# Minibinder variants against bacterial methylmalonyl-CoA epimerase

This site on bacterial methylmalonyl-CoA epimerase poses a mixed chemical problem. Nonpolar side chains and histidines lie among acidic loops, exposed backbone and a lysine-bearing helix. A binder has to fit that surface while compensating for the water it strips from polar groups. The candidate here is a helical minibinder of 90 residues.

Target sequence: MIKQISHLGIAVKNLEEAREFYRSVFGLESSKPIIGGDGTIKVSMVEVGGVLIELLQPAGNEGVMAKFLEKRGEGFHHICYEVEDINAEIASLKAAGIEVLSEAKPGAEGMSVFLHPRGTHGVLVELVEKKE

Starting binder sequence: GEVDFGKFNRENFDELKELIEYLSEKYNLPPYDIAYLMMELDEVLEESKSASEEEEAKLFAKFVKDMLDIFRERSPELYEEAKELLIKIQ

The two are predicted to dock like this:
């Protein structure tokens, strides 16, 4: 069962320009940028009503975020849902005909997996089972 | 040897998928990388079904080049091993 939204990811070409946009237009401050994705993604977080918005910029020219921007441009990248039991959820989704892109693997928040957007109305969905 | 990017087509789908799975596990790639690569491979396969033989080869060549770029940004070791495996597939 899905417990809550963990975060939303937005792909941007220039993180500092995006951070300034959120600050000046929406009045929303963002966290100090960090390098994530094992060195390939530059990330800044905006908290909105208890939900995190991840502003995601490529850290280099050839990584997955760079390739995403090259093909799809700036915009919504993914939504991440926290689940209680990721293996049970994967089994249920597969039974419903939803494509799961890999086995669950360790990520920064816990065990994580992405669903193929073909079965989710074009939205890249991540599921995470957080460690307690 | 060198990778011949023009030699890949939909018959290599399973081999490319296995290569990605193997290297992802061995080099501990994060979920973001795995998701991108698997999505792009599936899209190339679907697109190739209605493509000419020449267009199909171009689609798979671009995928393999992008995959190698992603691997190169991760580490020289991953990149070199990926090239060795691709040569065996072709």
């Amino acid at each position: 069962m899905i417990k809550q939204i963990s975060h939303l990811g937005i792909a941007v070409k220039n993180l500092e320009e995006a951070r300034e946009f959120y600050r000046s237009v929406f009045g929303l401050e963002s966290s100090k940028p960090i390098i994530g994705g094992d060195g390939t993604i530059k990330v800044s977080m905006v908290e909105v009503g208890g939900v995190l918005i991840e502003l995601l910029q490529p850290a280099g020219n050839e990584g997955v975020m760079a390739k995403f921007l090259e093909k799809r441009g700036e915009g919504f990248h993914h939504i991440c849902y926290e689940v209680e039991d990721i293996n049970a959820e994967i089994a249920s989704l597969k039974a419903a005909g939803i494509e799961v892109l890999s086995e669950a693997k360790p990520g920064a928040e816990g065990m994580s997996v992405f669903l193929h957007p073909r079965g989710t109305h074009g939205v890249l969905v991540e599921l995470v089972e957080k460690k307690e | 040897g060198e990778v011949d990017f023009g030699k890949f087509n939909r018959e290599n789908f399973d081999e490319l998928k296995e290569l990605i799975e193997y290297l992802s596990e061995k080099y501990n790639l994060p979920p973001y990388d795995i998701a991108y690569l698997m999505m792009e491979l599936d899209e190339v396969l679907e697109e190739s079904k209605s493509a000419s033989e020449e267009e199909e080869a171009k689609l798979f060549a671009k995928f393999v080049k992008d995959m190698l770029d992603i691997f190169r940004e991760r580490s020289p070791e991953l990149y070199e091993e990926a090239k060795e495996l691709l040569i065996k597939i072709q």

All structures and binding effects described here are computed predictions, not measurements. Each trial modifies the parent sequence, meaning the best design so far, and is compared with it.

## Trial 1: D69R and R74K

In binder helix 3, D69 forms a salt bridge with target K67 and lies near target E62. Binder R74 pairs with target D38 and hydrogen-bonds to T40 and the G37 and D38 backbone. The double replacement is predicted to give looser binding than the parent sequence.

R69 now faces a like charge in target K67, while K74 keeps the bonds to G37 and T40 but loses the D38 salt bridge. Either lost pairing could explain the decline.

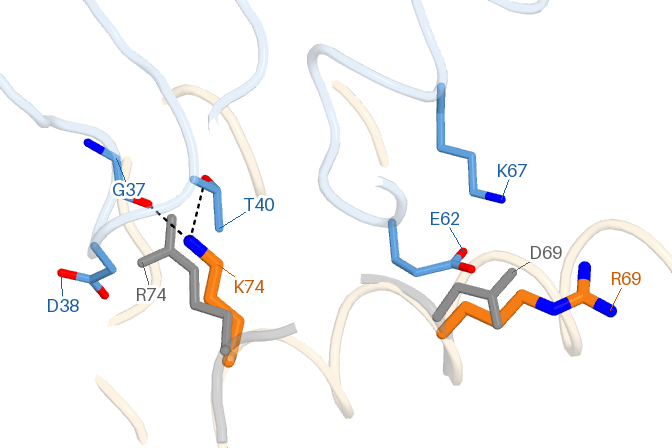
Binder D69R and R74K, with old side chains gray and new ones orange, beside target G37, D38, T40, E62 and K67 in blue. In every panel, a dashed line is a polar contact in that particular model; a bond that most other predictions lack is treated as absent in the text.

## Trial 2: D42V

Binder D42, in helix 2, rests against target H116, close to the like charge of E99. Predicted binding is diminished by the replacement.

V42 touches target P117 instead, and elsewhere the salt bridge from binder E25 to target K105 disappears. Relieving a repulsion apparently does not make up for losing a polar side chain here.

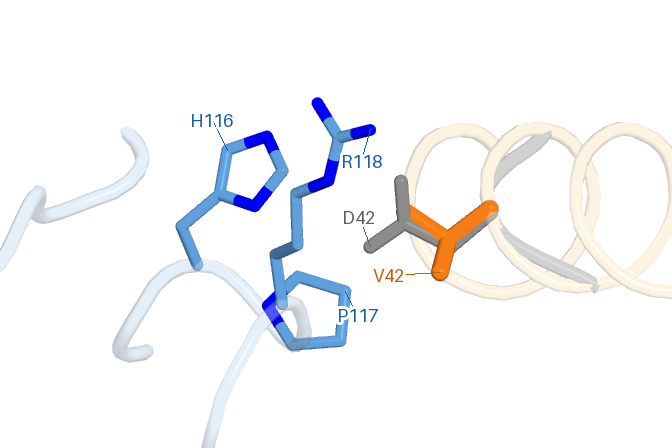
Binder D42V near target H116, P117 and R118, with the old binder laid onto the new pose.

## Trial 3: A35I

Binder A35, in helix 2, sets its methyl group against target F114. The A35I variant is expected to bind more weakly than the parent sequence.

Isoleucine reaches target L101 and L124 as well as F114, but binder M39 leaves L101 and binder E25 loses its salt bridge. The added bulk may disturb neighbouring contacts more than its own are worth.

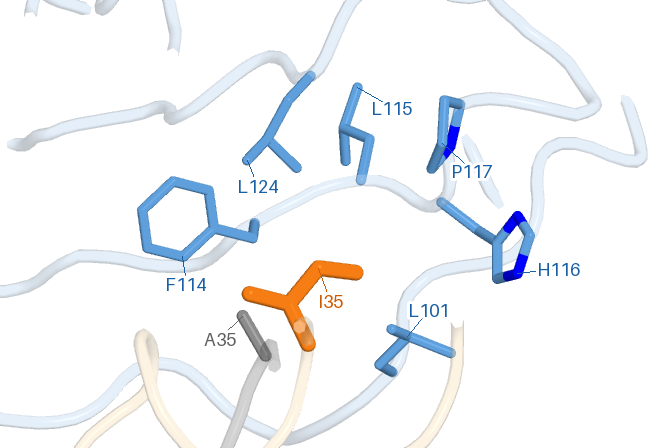
Binder A35I among target L101, F114, H116, P117 and L124.

## Trial 4: D66Y

Binder D66, in helix 3, makes a salt bridge with target K67. The modelled interface with tyrosine is likely worse than that of the parent sequence.

Y66 still lies against target K67 and adds a hydrogen bond to target E70. That neutral bond seems a poor substitute for an ion pair.

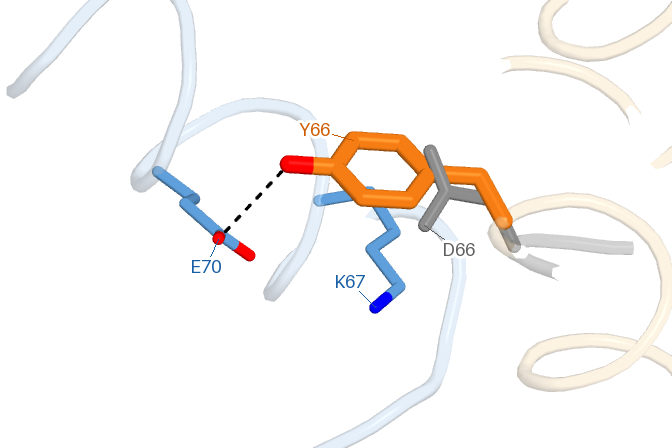
Binder D66Y beside target K67 and E70.

## Trial 5: E73H

Binder E73, in helix 3, hydrogen-bonds to the backbone of target G60, E62 and G63, while sitting near the E62 carboxylate. In the prediction, E73H performs on par with the parent sequence and is not carried forward.

H73 simply rests against target E62. The lost hydrogen bonds may be offset by reduced charge repulsion.

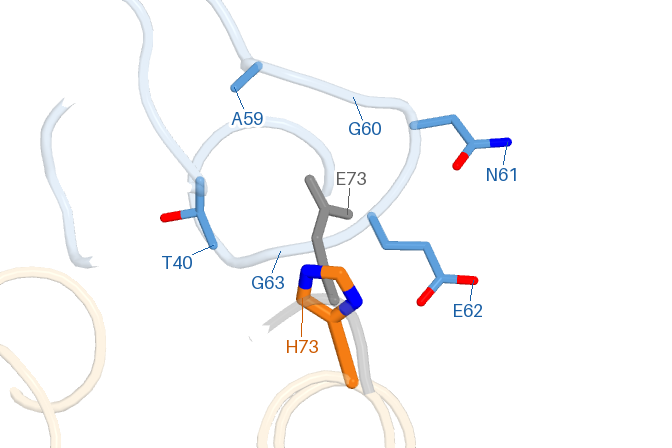
Binder E73H beside target T40 and the segment from A59 to G63.

## Trial 6: D69F

Binder D69 contacts target E62 and K67, pairing with the lysine's charge. The computed verdict on D69F is poorer binding.

The ring only grazes those residues, and neighbouring helix 3 contacts loosen. Together with trial 1, this suggests that an acid facing target K67 is useful despite nearby E62.

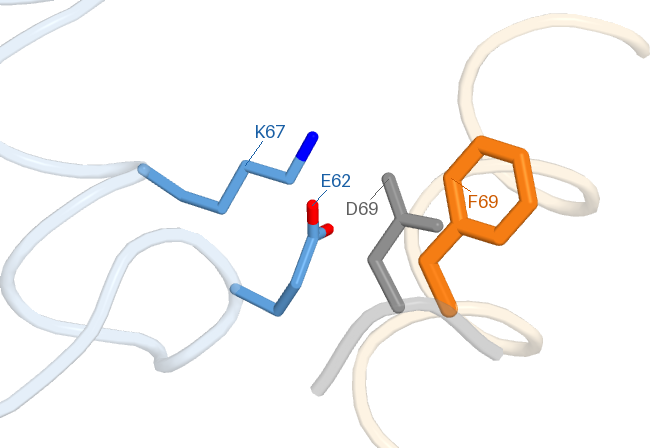
Binder D69F beside target E62 and K67.

## Trial 7: E25A

Binder E25 reaches from helix 1 to form a salt bridge with target K105. Predicted binding of E25A is about the same as that of the parent sequence, which stays unchanged.

Alanine makes no lasting target contact. The salt bridge appears dispensable, perhaps because water solvates the separated charges about as well.

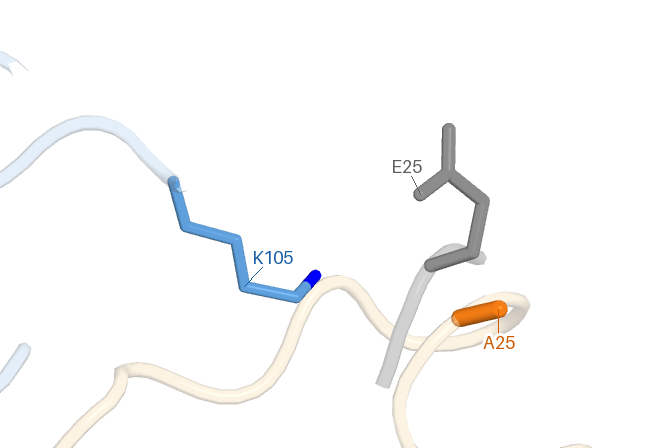
Binder E25A near target K105.

## Trial 8: Y32M

Binder Y32, in helix 2, sits among target I41, H77, H78 and F114 and hydrogen-bonds to E54. Modelled binding is enhanced by the replacement, and Y32M enters the parent sequence.

Methionine keeps target I41, H77 and F114, gives up H78 and E54, and adds V64. A flexible nonpolar chain may fit this hollow better than a rigid ring, without the cost of burying a hydroxyl.

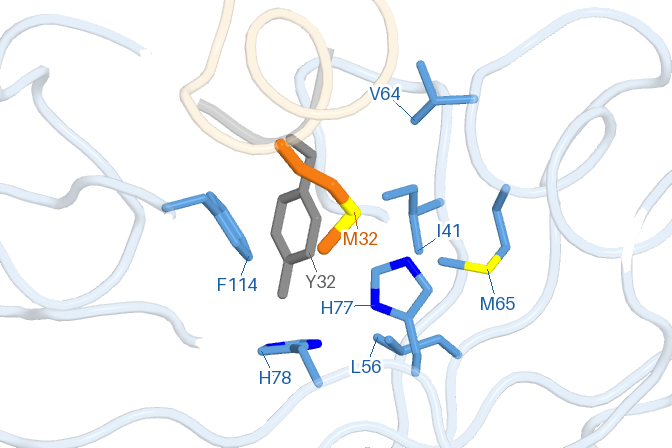
Binder Y32M among target I41, V64, H77, H78 and F114.

## Trial 9: E25Y and E73H

Binder E25 pairs with target K105, while binder E73 now bonds to the backbone of target N61, E62 and G63. This variant is expected to bind more weakly than the parent sequence.

Y25 scarcely reaches K105, and H73 touches target T40 and hydrogen-bonds to E62. Helix 2 also loses contacts with target F68 and L101. Each acid was individually replaceable earlier, so the cause could be the tyrosine, the combination or the changed parent sequence.

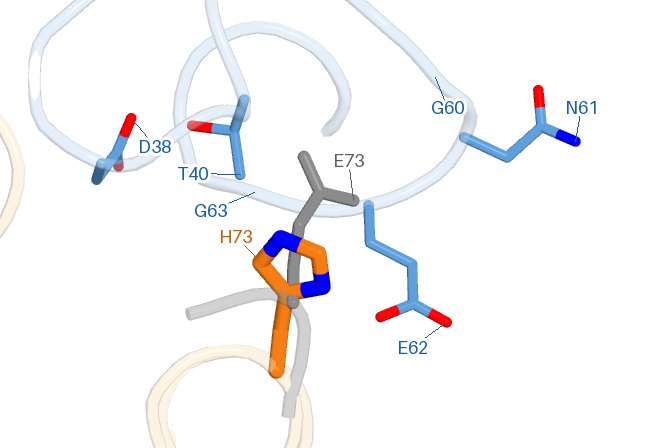
Binder E73H near target D38, T40 and G60 through G63.

## Trial 10: S24E and E43W

Binder S24, in helix 1, only brushes target K105, whereas binder E43, in helix 2, forms salt bridges with target K71 and R72. With both replacements, the predicted interface is worse than that of the parent sequence.

E24 takes over the K105 salt bridge from binder E25, and W43 leans on target K71 without balancing its charge. The likely net effect is one ion pair exchanged and those at position 43 lost.

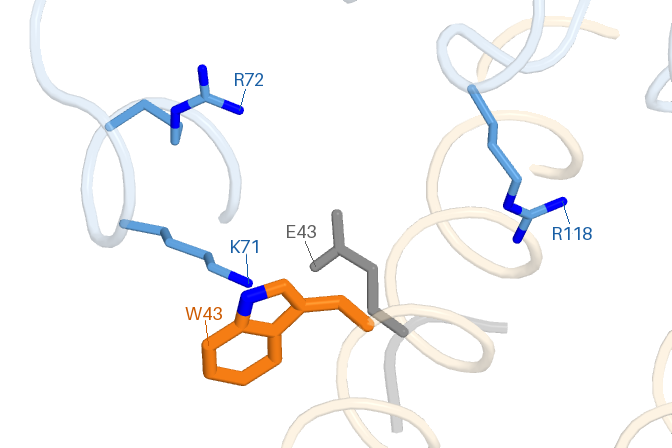
Binder E43W beside target K71, R72 and R118.

## Trial 11: M39V and E40S

In binder helix 2, M39 touches target L101, P117 and L124, and E40 pairs with target K71. The variant is computed to perform better than the parent sequence, and both replacements are carried forward.

V39 settles against target H116 and P117, while S40 has no persistent partner. A salt bridge also appears between binder K62 and target E70. Shorter side chains may let the helix seat more comfortably, but neither replacement can be credited alone.

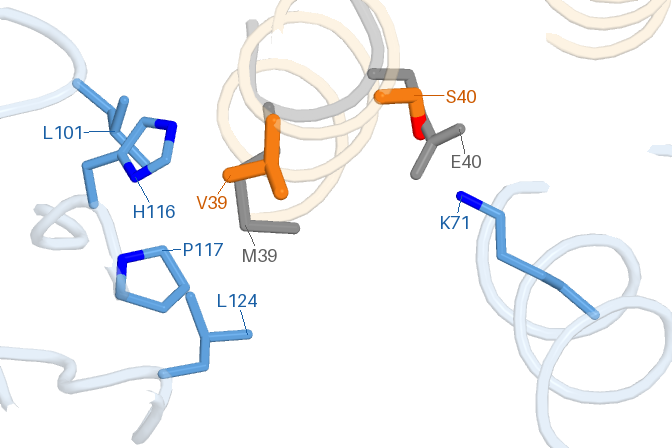
Binder M39V and E40S with target K71, L101, H116, P117 and L124.

## Trial 12: D66W and E73N

Binder D66 pairs with target K67, and binder E73 hydrogen-bonds to the backbone of target E62 and G63. The prediction for this pair comes down to far poorer binding.

W66 lies across target K67 and K71 with no salt bridge, and N73 retains only a contact with E62. Binder K62 and R72 lose their salt bridges too. Polar anchoring seems to weaken all along helix 3, though each replacement's share is unknown.

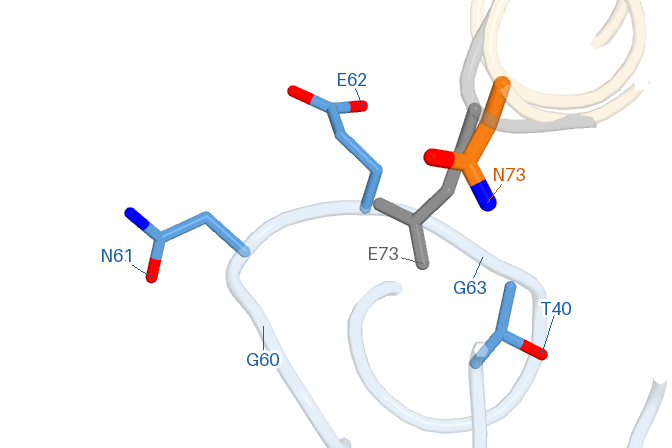
Binder E73N beside target T40 and G60 through G63.

## Trial 13: A35Y and E73T

Binder A35 touches target F114, while binder E73 lies against target T40 and the loop from G60 to G63. The variant's predicted binding is looser than that of the parent sequence.

Y35 extends to target L101 and L124, much as isoleucine did. T73 keeps T40 and E62 but loses the backbone bonds. Excess bulk at position 35 would agree with trial 3, although threonine may contribute.

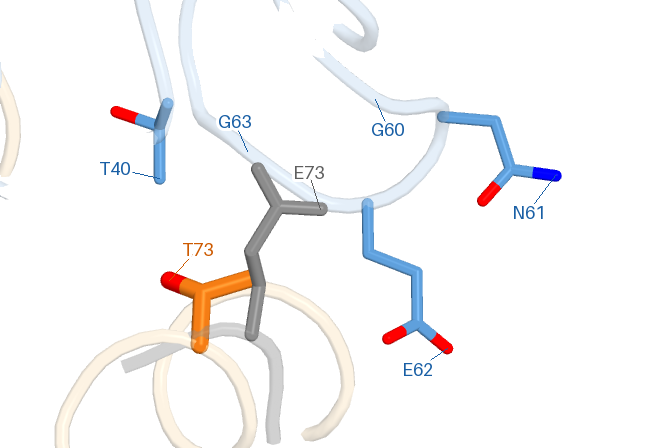
Binder E73T beside target T40 and G60 through G63.

## Trial 14: M32Y and E73Y

Binder M32 contacts target I41, V64, H77 and F114, and binder E73 bonds to the target backbone at E62 and G63. Placing tyrosine at both positions reduces predicted binding.

Y32 regains its hydrogen bond to target E54 but loses V64, while Y73 touches target T40 and E62 without backbone bonds. This fits the preference for methionine in trial 8, though the two effects cannot be separated.

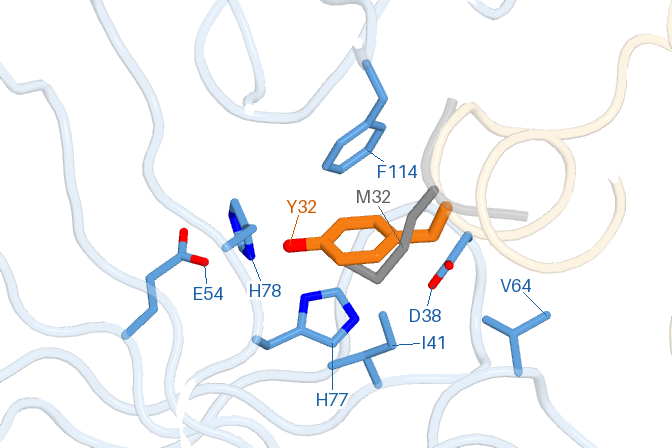
Binder M32Y among target I41, E54, V64, H77, H78 and F114.

## Trial 15: P31Y and D33K

At the start of binder helix 2, P31 touches target K105, S112 and F114, and D33 touches target V64. The variant is predicted to show weaker binding than the parent sequence.

Y31 keeps proline's partners and adds a hydrogen bond to target E126, while K33 leaves V64 for a salt bridge with target D38. These look like gains, so the contacts do not explain the result.

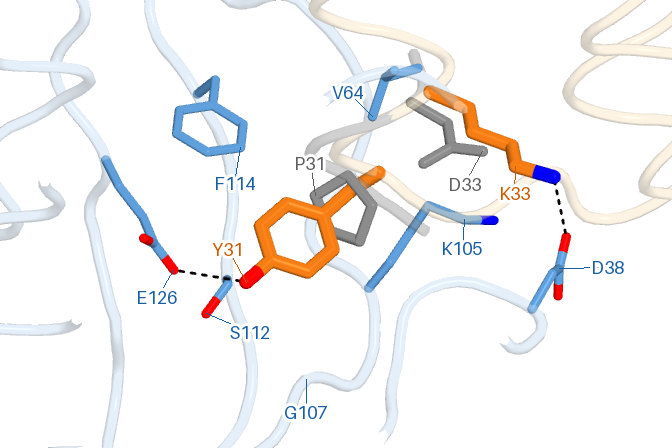
Binder P31Y and D33K with target D38, V64, K105, S112, F114 and E126.

## Trial 16: P31A and M38K

Binder P31 rests on target K105, S112 and F114, while binder M38, further along helix 2, hardly reaches target L101. The modelled interface is likely better than that of the parent sequence, and both replacements are kept.

A31 touches only F114, and K38 lies along L101 and hydrogen-bonds to its backbone. Binder A35 and V39 also gain contact with L101, and the backbone of binder L29 bonds to target K105. Alanine may let the helix settle while lysine supplies a polar anchor, but neither is tested alone.

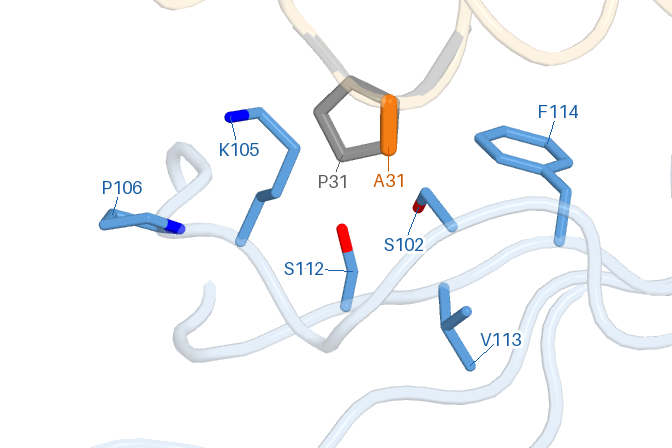
Binder P31A near target S102, K105, S112 and F114.

## Trial 17: R72M

Binder R72, in helix 3, forms a salt bridge with target E62. R72M is predicted to perform about as well as the parent sequence, which keeps its arginine.

Methionine finds no stable partner on the target. As at position 25, the ion pair seems to add little.

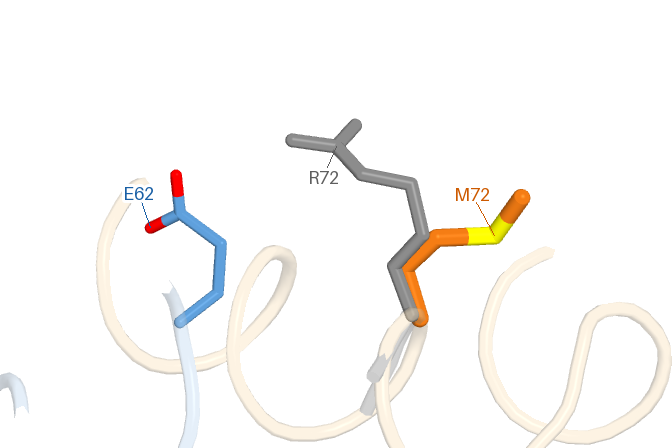
Binder R72M near target E62.

## The resulting design

The best design overall comes from trial 16 and carries P31A, Y32M, M38K, M39V and E40S. Its predicted binding ranks far above that of the start, and its interface is modelled with confidence.

Final binder sequence: GEVDFGKFNRENFDELKELIEYLSEKYNLPAMDIAYLKVSLDEVLEESKSASEEEEAKLFAKFVKDMLDIFRERSPELYEEAKELLIKIQ

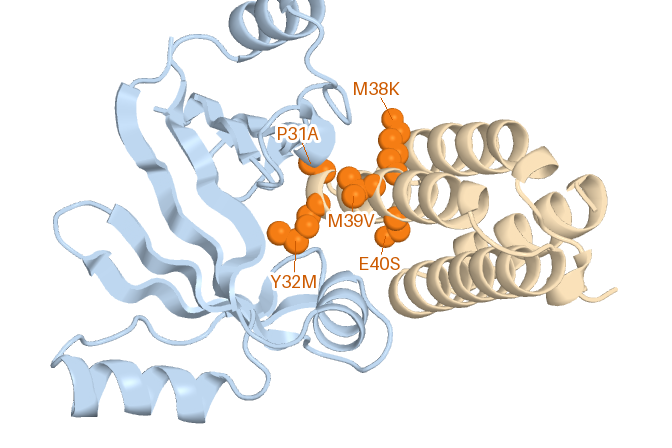
The whole final complex, with the target pale blue, the binder pale orange and side chains that differ from the start as orange spheres.

## What this target wants from a binder

The predictions favor small or flexible nonpolar side chains along binder helix 2. Methionine at 32, against target V64, H77 and F114, has the most direct support, along with alanine at 35, against L101 and F114. Alanine at 31 with lysine at 38, and valine at 39 with serine at 40, are supported only as pairs. Binder I34 and Y36, and I70 in helix 3, also supply packing but remain untested.

Around that core, the predictions favor aspartates at binder 66 and 69, facing target K67, and at 42, beside target H116 and R118. Paired trials also suggest keeping binder E43 for target K71 and binder R74 for target D38. Binder E73 holds the target's loop backbone, although histidine is tolerated when tried alone. The salt bridges from binder 25 and 72 appear optional.

The changes to avoid, by these predictions, are added bulk at position 35, tyrosine at 32, and aromatic rings in place of the acids facing the target's lysine-bearing helix. Extra contacts from a larger side chain do not by themselves signal better predicted binding.